Mutating a nanobody against NapD

The target is the chaperone NapD from Burkholderiales: MGLRRLDLSADHRGLARMTRKTQAVDEIHIAGVIVHTRQPHTVAACSAMDALEGMDVAQFSPEGRVVAVVEAPSAGAVMDLLDQVRGIEGVLNVALVYQHAEPADAMNEEMGP

The starting nanobody, numbered sequentially along its chain, is: QVQLQESGGGLVQAGGSLRLSCAASGNIDSINSIGWYRQAPGKERELVAGILGNGRTLYADSVKGRFTISRDNAKNTVYLQMNSLKPEDTAVYYCAVSKPIGDSLTTYESYWGQGTQVTVSS

Predicted complex (target, then binder):
Amino acid sequence: MGLRRLDLSADHRGLARMTRKTQAVDEIHIAGVIVHTRQPHTVAACSAMDALEGMDVAQFSPEGRVVAVVEAPSAGAVMDLLDQVRGIEGVLNVALVYQHAEPADAMNEEMGP
Amino acid sequence: QVQLQESGGGLVQAGGSLRLSCAASGNIDSINSIGWYRQAPGKERELVAGILGNGRTLYADSVKGRFTISRDNAKNTVYLQMNSLKPEDTAVYYCAVSKPIGDSLTTYESYWGQGTQVTVSS
């Protein structure tokens, strides 16, 4: 990702991202996760996950496996969400199956077709 | 502290319909998730349909398009409308609800009904 984060190229609103270091690059981090739940808790766990900003429960299996998509502004925010999911009662395991980061403007192109 | 009473089960021919009801009473104001589960003899209890805290509904693939979960808040009742029933749907059906403990986002009290038998004959 454009290396020189501080060196300006993609960073026209950079003032807001500067302080952190380099990162105020507008990025969207998208992750796909499979969450294994204990059956009596599956709906409650799904409800808790779906209430987290940036997390969207997509489906569940009758055995309590839940597929969710995470969208967050940084890799750290993704990891924080996954840590919160691991703390939900009834969650046995969280498996990250896909992770991708892209610039915010590339997201518009990816949503094109 | 929440009591659930299922009803509406019975014997029905394949292709038929049933509507299950789950009446809730007690301290029900903070219930934020609702599910219907079923258990066939010799099998583990499995989730069939749920209503999440934001109102979204989710279904097991085997019942999508045939079953509809809904709630009537004025009657404190949750329903499972089951259409196009198949012998494979034969099971005891349980409703379950969960309430957050305090302001927790991650811990819950869960309450279960006693179950209602659904038998689908071929």

All structures and mutation effects here come from computational prediction, and none has been measured.

The complex with the binder bearing S33->R/L58->M is predicted to be about as tight as with the starting design. In CDR1, S33 lies against target V43, while arginine leans on A44 instead. In CDR2, methionine keeps the leucine's contacts with target V57 and F60 and adds Q59, as suits a flexible hydrophobic chain. The starting sequence remains the working design.

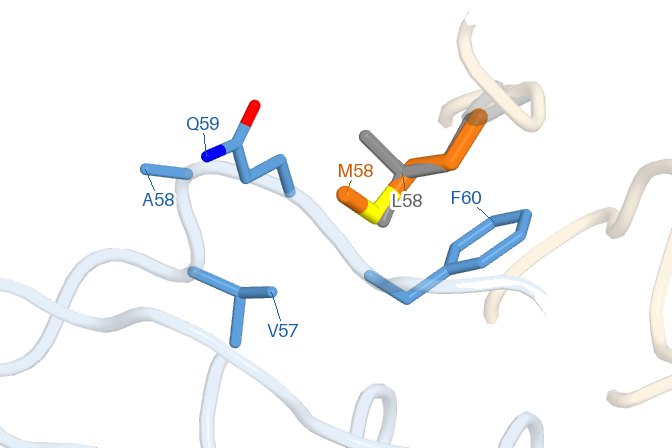
L58->M beside target V57, Q59 and F60, with the old side chain gray, the new one orange and the target's residues blue. Only one of the repeated predictions is pictured each time, with dashes for its possible hydrogen bonds; the text follows the consensus of the predictions, so the two can differ.

S33->N/I51->V is predicted to weaken binding greatly, and the mutant cannot be placed reliably on the target. S33 rests on target V43, which I51 of CDR2 only grazes. Such modest contacts do not explain so large a loss.

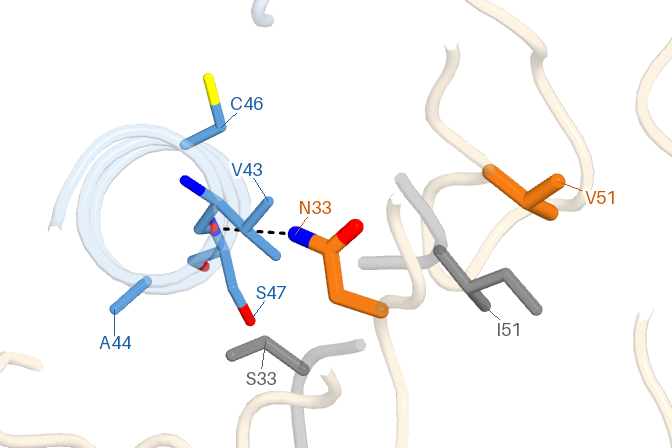
S33->N/I51->V near target V43, A44, C46 and S47.

Should the binder carry G50->A/L58->I, its affinity is expected to fall. The added methyl at CDR2 position 50 meets target V43, which glycine hardly reached, but isoleucine holds only F60 and lets go of V57. Branching close to the backbone may suit this patch poorly, though the alanine could also be responsible.

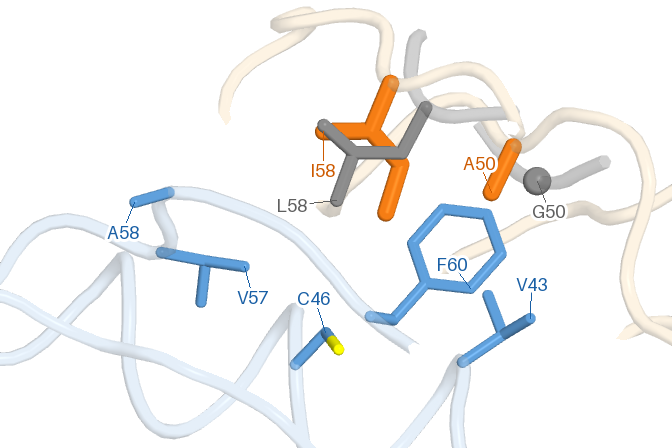
G50->A/L58->I with target V43, V57 and F60.

With L52->N/Y59->F, both in CDR2, the modelled complex is much looser than with the working design and has no dependable arrangement. L52 normally lies along the target helix at C46, S47 and D50, whereas Y59 just brushes target F60. Replacing that hydrophobic cover with a polar amide is the likelier cause.

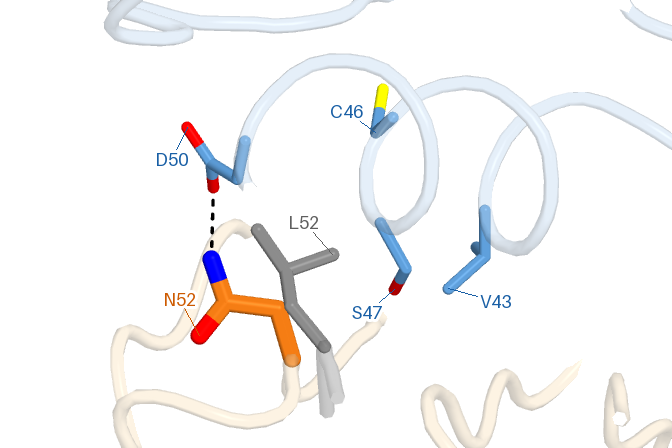
L52->N facing target C46, S47 and D50.

L52->Y/S98->Y sharply weakens predicted binding, leaving the binder's placement uncertain. One ring replaces the leucine on target C46, S47 and D50, and the other replaces a CDR3 serine at the edge of target A44. Either could be too bulky to sit against the helix.

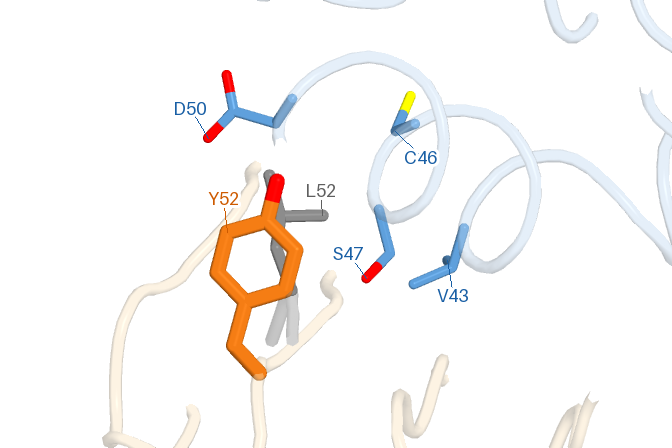
L52->Y laid onto the earlier design's pose, with target C46, S47 and D50.

If the binder carries L52->E/Y108->E, its computed affinity drops steeply and no convincing complex forms. Glutamate at 52 would bring a negative charge up to target D50. Y108, in CDR3, rests on target A44 and hydrogen-bonds through its backbone to E89, so a glutamate there would also have an acidic neighbor. Repulsion is plausible at both sites.

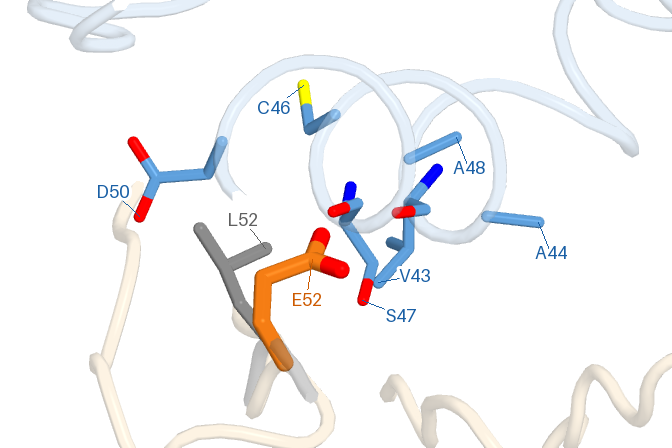
L52->E laid onto the earlier design's pose, with target C46, S47 and D50.

The complex bearing R56->T/Y108->L is likewise predicted to be far looser, with no settled geometry. R56, in CDR2, forms salt bridges with target D50 and D56 and hydrogen-bonds to the backbone of V57. Threonine has neither the charge nor the reach for that job. I suspect this loss most, although the ring on target A44 goes at the same time.

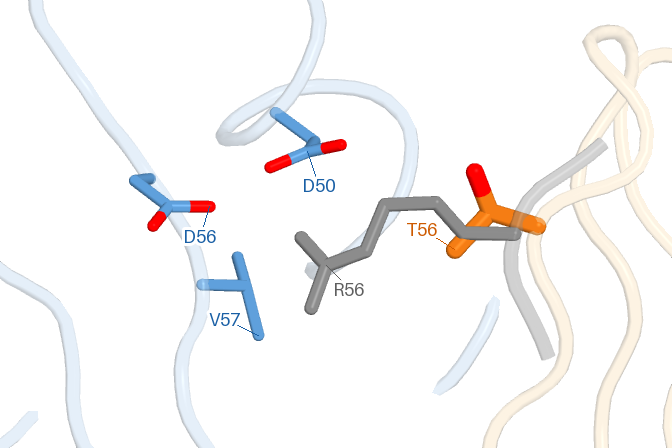
R56->T laid onto the earlier design's pose, with target D50, D56 and V57.

L105->A/T107->A has essentially no effect on predicted binding. These CDR3 residues only skim target A48 and E89, respectively, and the alanines do the same. Neither original side chain seems to contribute much, and the working design stays as it is.

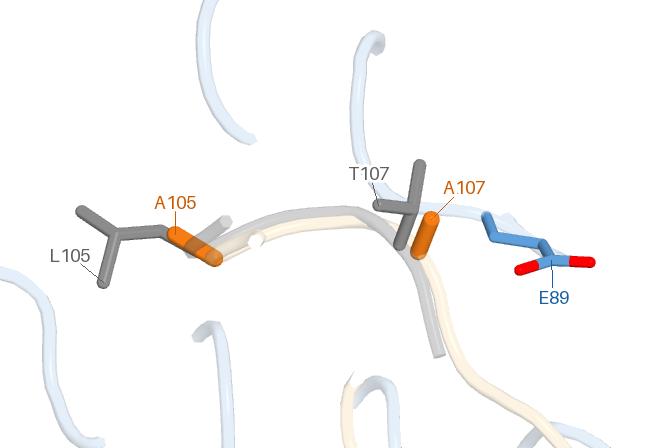
L105->A/T107->A near target E89.

Should the binder carry G50->S/L58->F, its affinity is expected to fall a long way, and its position on the target becomes unclear. Serine puts a hydroxyl by hydrophobic target V43, while phenylalanine puts a rigid ring where leucine fits against V57 and F60. Both mutants that enlarge G50 fare badly, but both also alter L58.

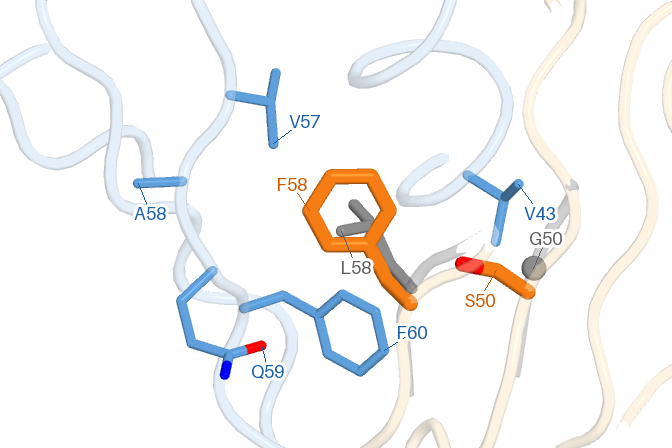
G50->S/L58->F with target V43, V57 and F60.

The complex with L52->S/G53->L is predicted to be looser than with the working design. Serine still touches target S47 and hydrogen-bonds to D50, but it loses the leucine's contact with C46. The new leucine at CDR2 position 53 keeps the glycine's backbone hydrogen bond to S47 and also lies against that residue. These additions apparently do not replace the hydrophobic fit of L52.

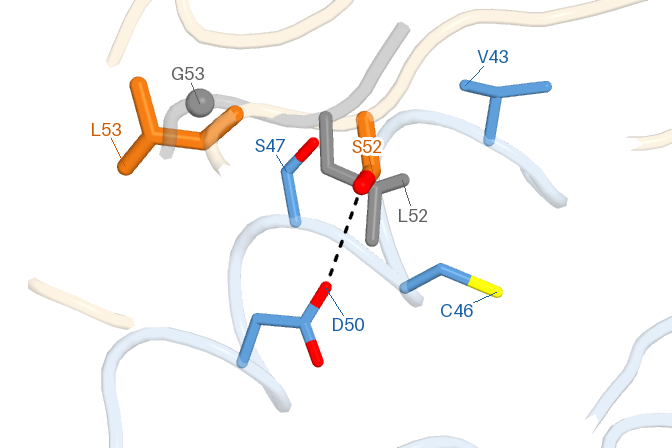
L52->S/G53->L along target C46, S47 and D50.

S33->I/L52->Y greatly weakens modelled binding and yields no trustworthy pose. Isoleucine adds bulk by target V43, and tyrosine again displaces the leucine on C46, S47 and D50. The same tyrosine has now accompanied a large loss with different partners, which points toward position 52.

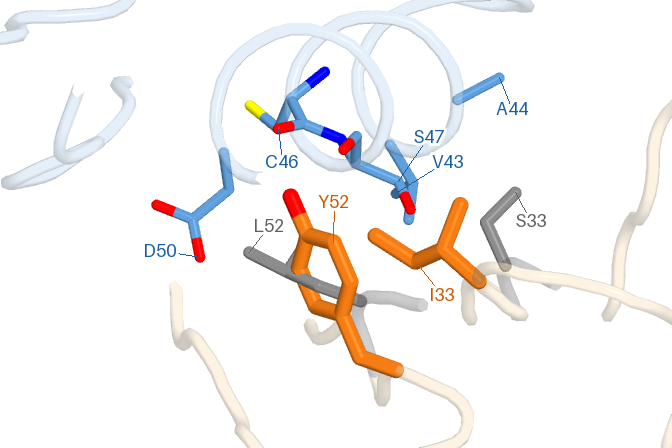
S33->I/L52->Y laid onto the earlier design's pose, with target V43, C46, S47 and D50.

With I51->K/R56->M, affinity is expected to fall heavily, and the binder finds no definite seat. Methionine has much of arginine's length but cannot form salt bridges with target D50 and D56. I51 scarcely meets target V43 and usually points into a nanobody's core, so lysine there may also disturb the fold.

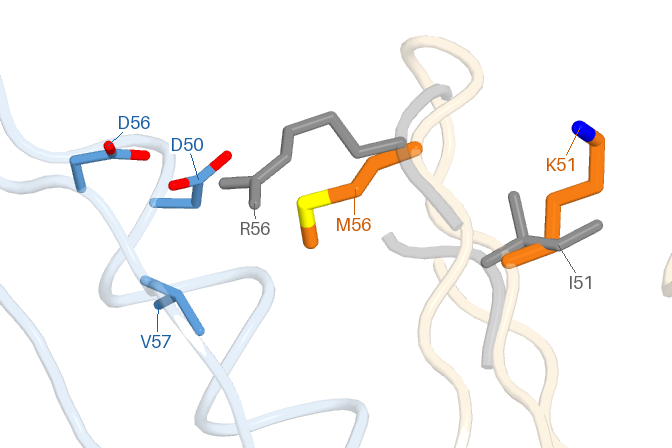
I51->K/R56->M laid onto the earlier design's pose, with target D50, D56 and V57.

The complex bearing S98->D/L105->R is predicted to be tighter than with the working design. Where serine only grazed target A44, aspartate sits against A44 and H41 and hydrogen-bonds to the histidine, a natural partner for a carboxylate. R105 stays peripheral, brushing target A48 and A51, while framework Y37 gains packing on target Q39. D98 looks the likelier contributor, and both mutations enter the working design.

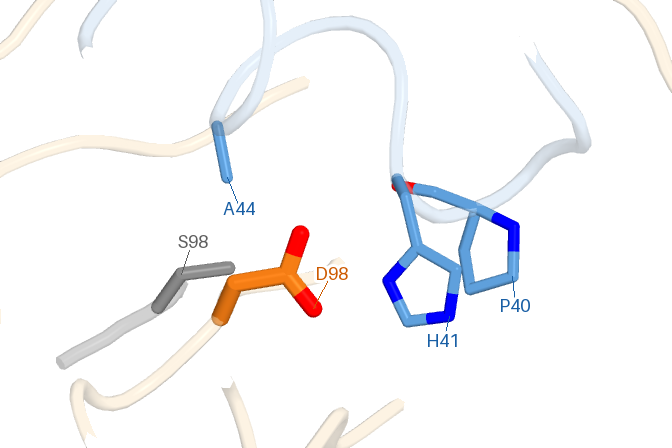
S98->D beside target P40, H41 and A44.

S33->K/L58->H strongly weakens predicted binding, leaving no reliable docking. In the working design, S33 now only skirts target V43, A44 and S47, while L58 rests on C46 and F60. Since a long basic residue was tolerated at 33 earlier, the polar histidine ring on this hydrophobic patch is the stronger suspect.

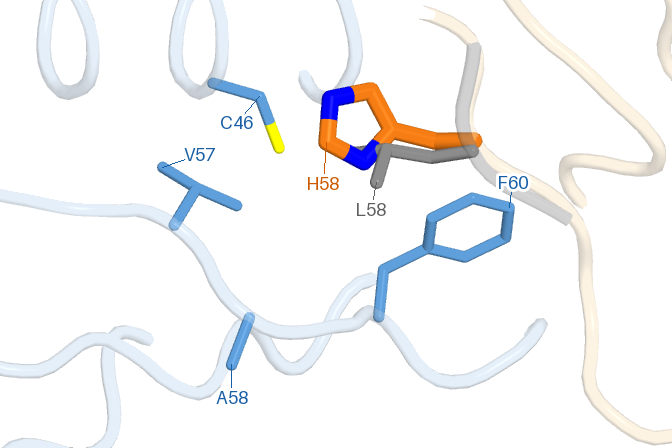
L58->H laid onto the earlier design's pose, with target C46, V57 and F60.

Should the binder carry N32->D/I34->V, both in CDR1, its affinity is expected to rise. Neither residue at 32 makes a lasting contact, and valine grazes target V43 just as isoleucine did. Framework L47 gains packing on target P62, but the contacts offer no clear explanation. The pair is carried forward.

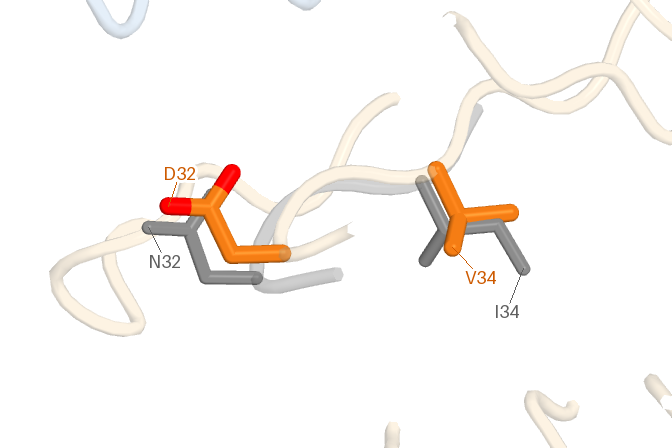
N32->D/I34->V, with no target residue close enough to be drawn.

With T106->Y/Y108->P in CDR3, the modelled complex is tighter than with the working design. T106 by now only skims target G87 and E89, and tyrosine skims E89 alone. Proline gives up the packing of Y108 on E89, while binder S33 settles back onto target V43. Proline might stiffen the loop in a useful shape, but the contacts do not account for the gain. Both mutations join the working design.

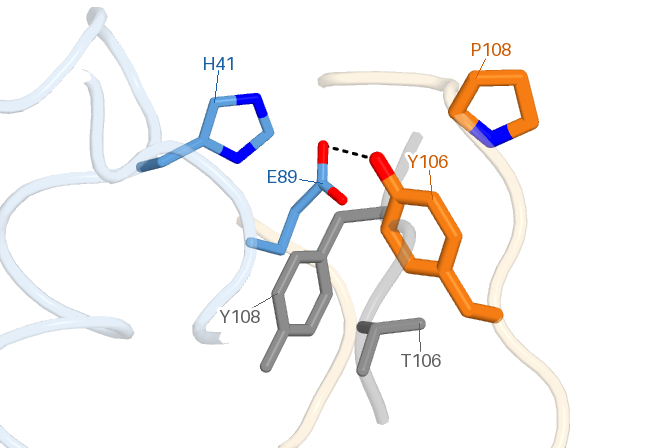
T106->Y/Y108->P near target H41 and E89, with the old binder laid onto the new pose.

D98->N/K99->V weakens predicted binding. Asparagine stays on target A44 but loses the aspartate's hydrogen bond and packing with H41, while neither residue at 99 holds a contact. Elsewhere, binder S33, Y37 and L47 lose some packing as D32, A60 and R105 gain contacts. Amide and carboxylate are nearly the same size, so the charge at 98 probably matters, though V99 could act indirectly.

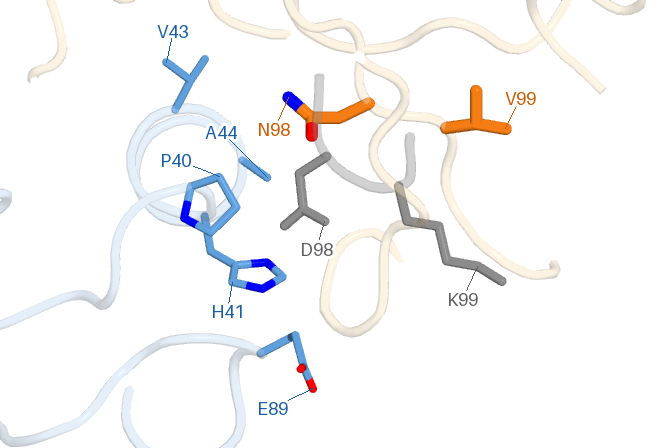
D98->N/K99->V with target H41 and A44.

If the binder carries L58->E/Y59->L, its affinity is expected to fall sharply. Glutamate remains against target F60 but loses C46, and binder S33 slips off target V43. Position 59 only brushes F60 with either side chain, so a charge on the hydrophobic patch is the more plausible cause.

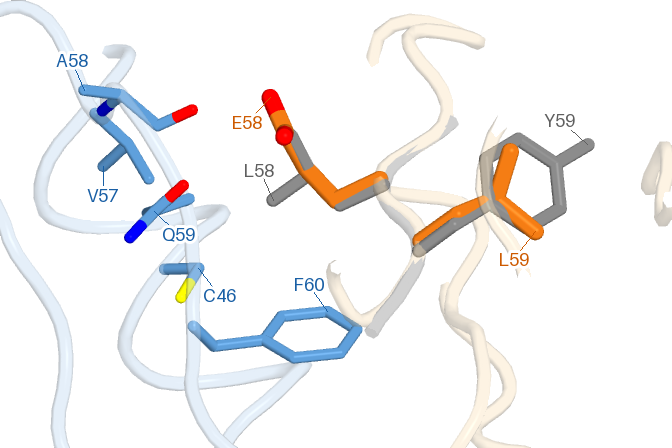
L58->E/Y59->L beside target C46, V57 and F60.

The complex with S33->N/G53->A is predicted to be about as tight as with the working design, which is kept. Asparagine retains the serine's contact with target V43, adds A44 and hydrogen-bonds to S47, while alanine preserves the glycine's backbone bond to S47. Extra contacts evidently need not bring a gain. This tolerance also casts suspicion on I51->V in the earlier S33->N mutant, although the background has since changed.

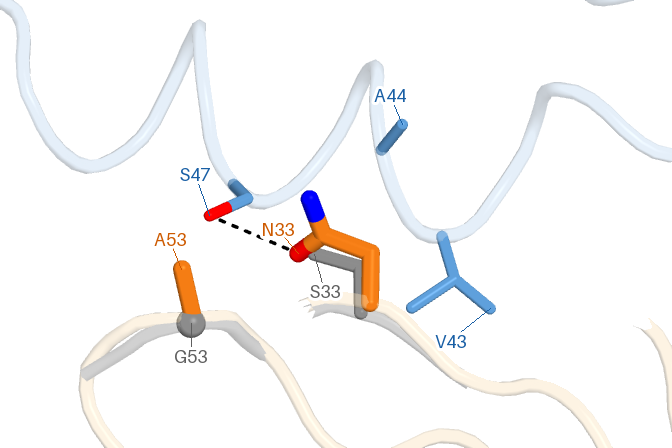
S33->N/G53->A with target V43, A44 and S47.

The best design carries N32->D/I34->V/S98->D/L105->R/T106->Y/Y108->P. It has a confidently modelled interface and is predicted to bind far better than the starting nanobody.

Its sequence is: QVQLQESGGGLVQAGGSLRLSCAASGNIDSIDSVGWYRQAPGKERELVAGILGNGRTLYADSVKGRFTISRDNAKNTVYLQMNSLKPEDTAVYYCAVDKPIGDSRYTPESYWGQGTQVTVSS

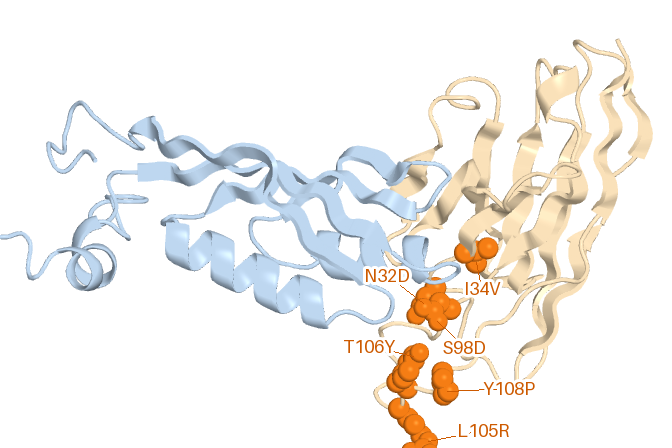
The final complex, with the target pale blue, the binder pale orange and the side chains that differ from the start as orange spheres.

The predictions favor a binder that keeps its CDR2 grip on this target. That means leucine at 52 against target C46, S47 and D50, arginine at 56 for target D50 and D56, and leucine, or perhaps methionine, at 58 on the hydrophobic patch around target F60. The backbone at 53 bonds to target S47, with glycine or alanine both acceptable. In CDR3, aspartate is favored at 98, facing target H41, while I101 lies on target S47 and A48 and S110 on P40.

The framework, never mutated here, supplies much of the remaining modelled interface. Binder L47 covers target T42, V43, F60 and P62, and binder Y37, R45, E46 and W112 meet target Q39, P40 and P62. Positions 33, 105 and 107 appear more forgiving, and the D32/V34 and Y106/P108 pairs are favored despite making little direct contact.

The predictions argue against polar or aromatic replacements at 52 and 58, acidic ones there in particular, and against removing the charge at 56 or 98. They also advise caution over enlarging G50 or replacing I51. Every mutation came with a partner, so these preferences for individual positions remain inferences.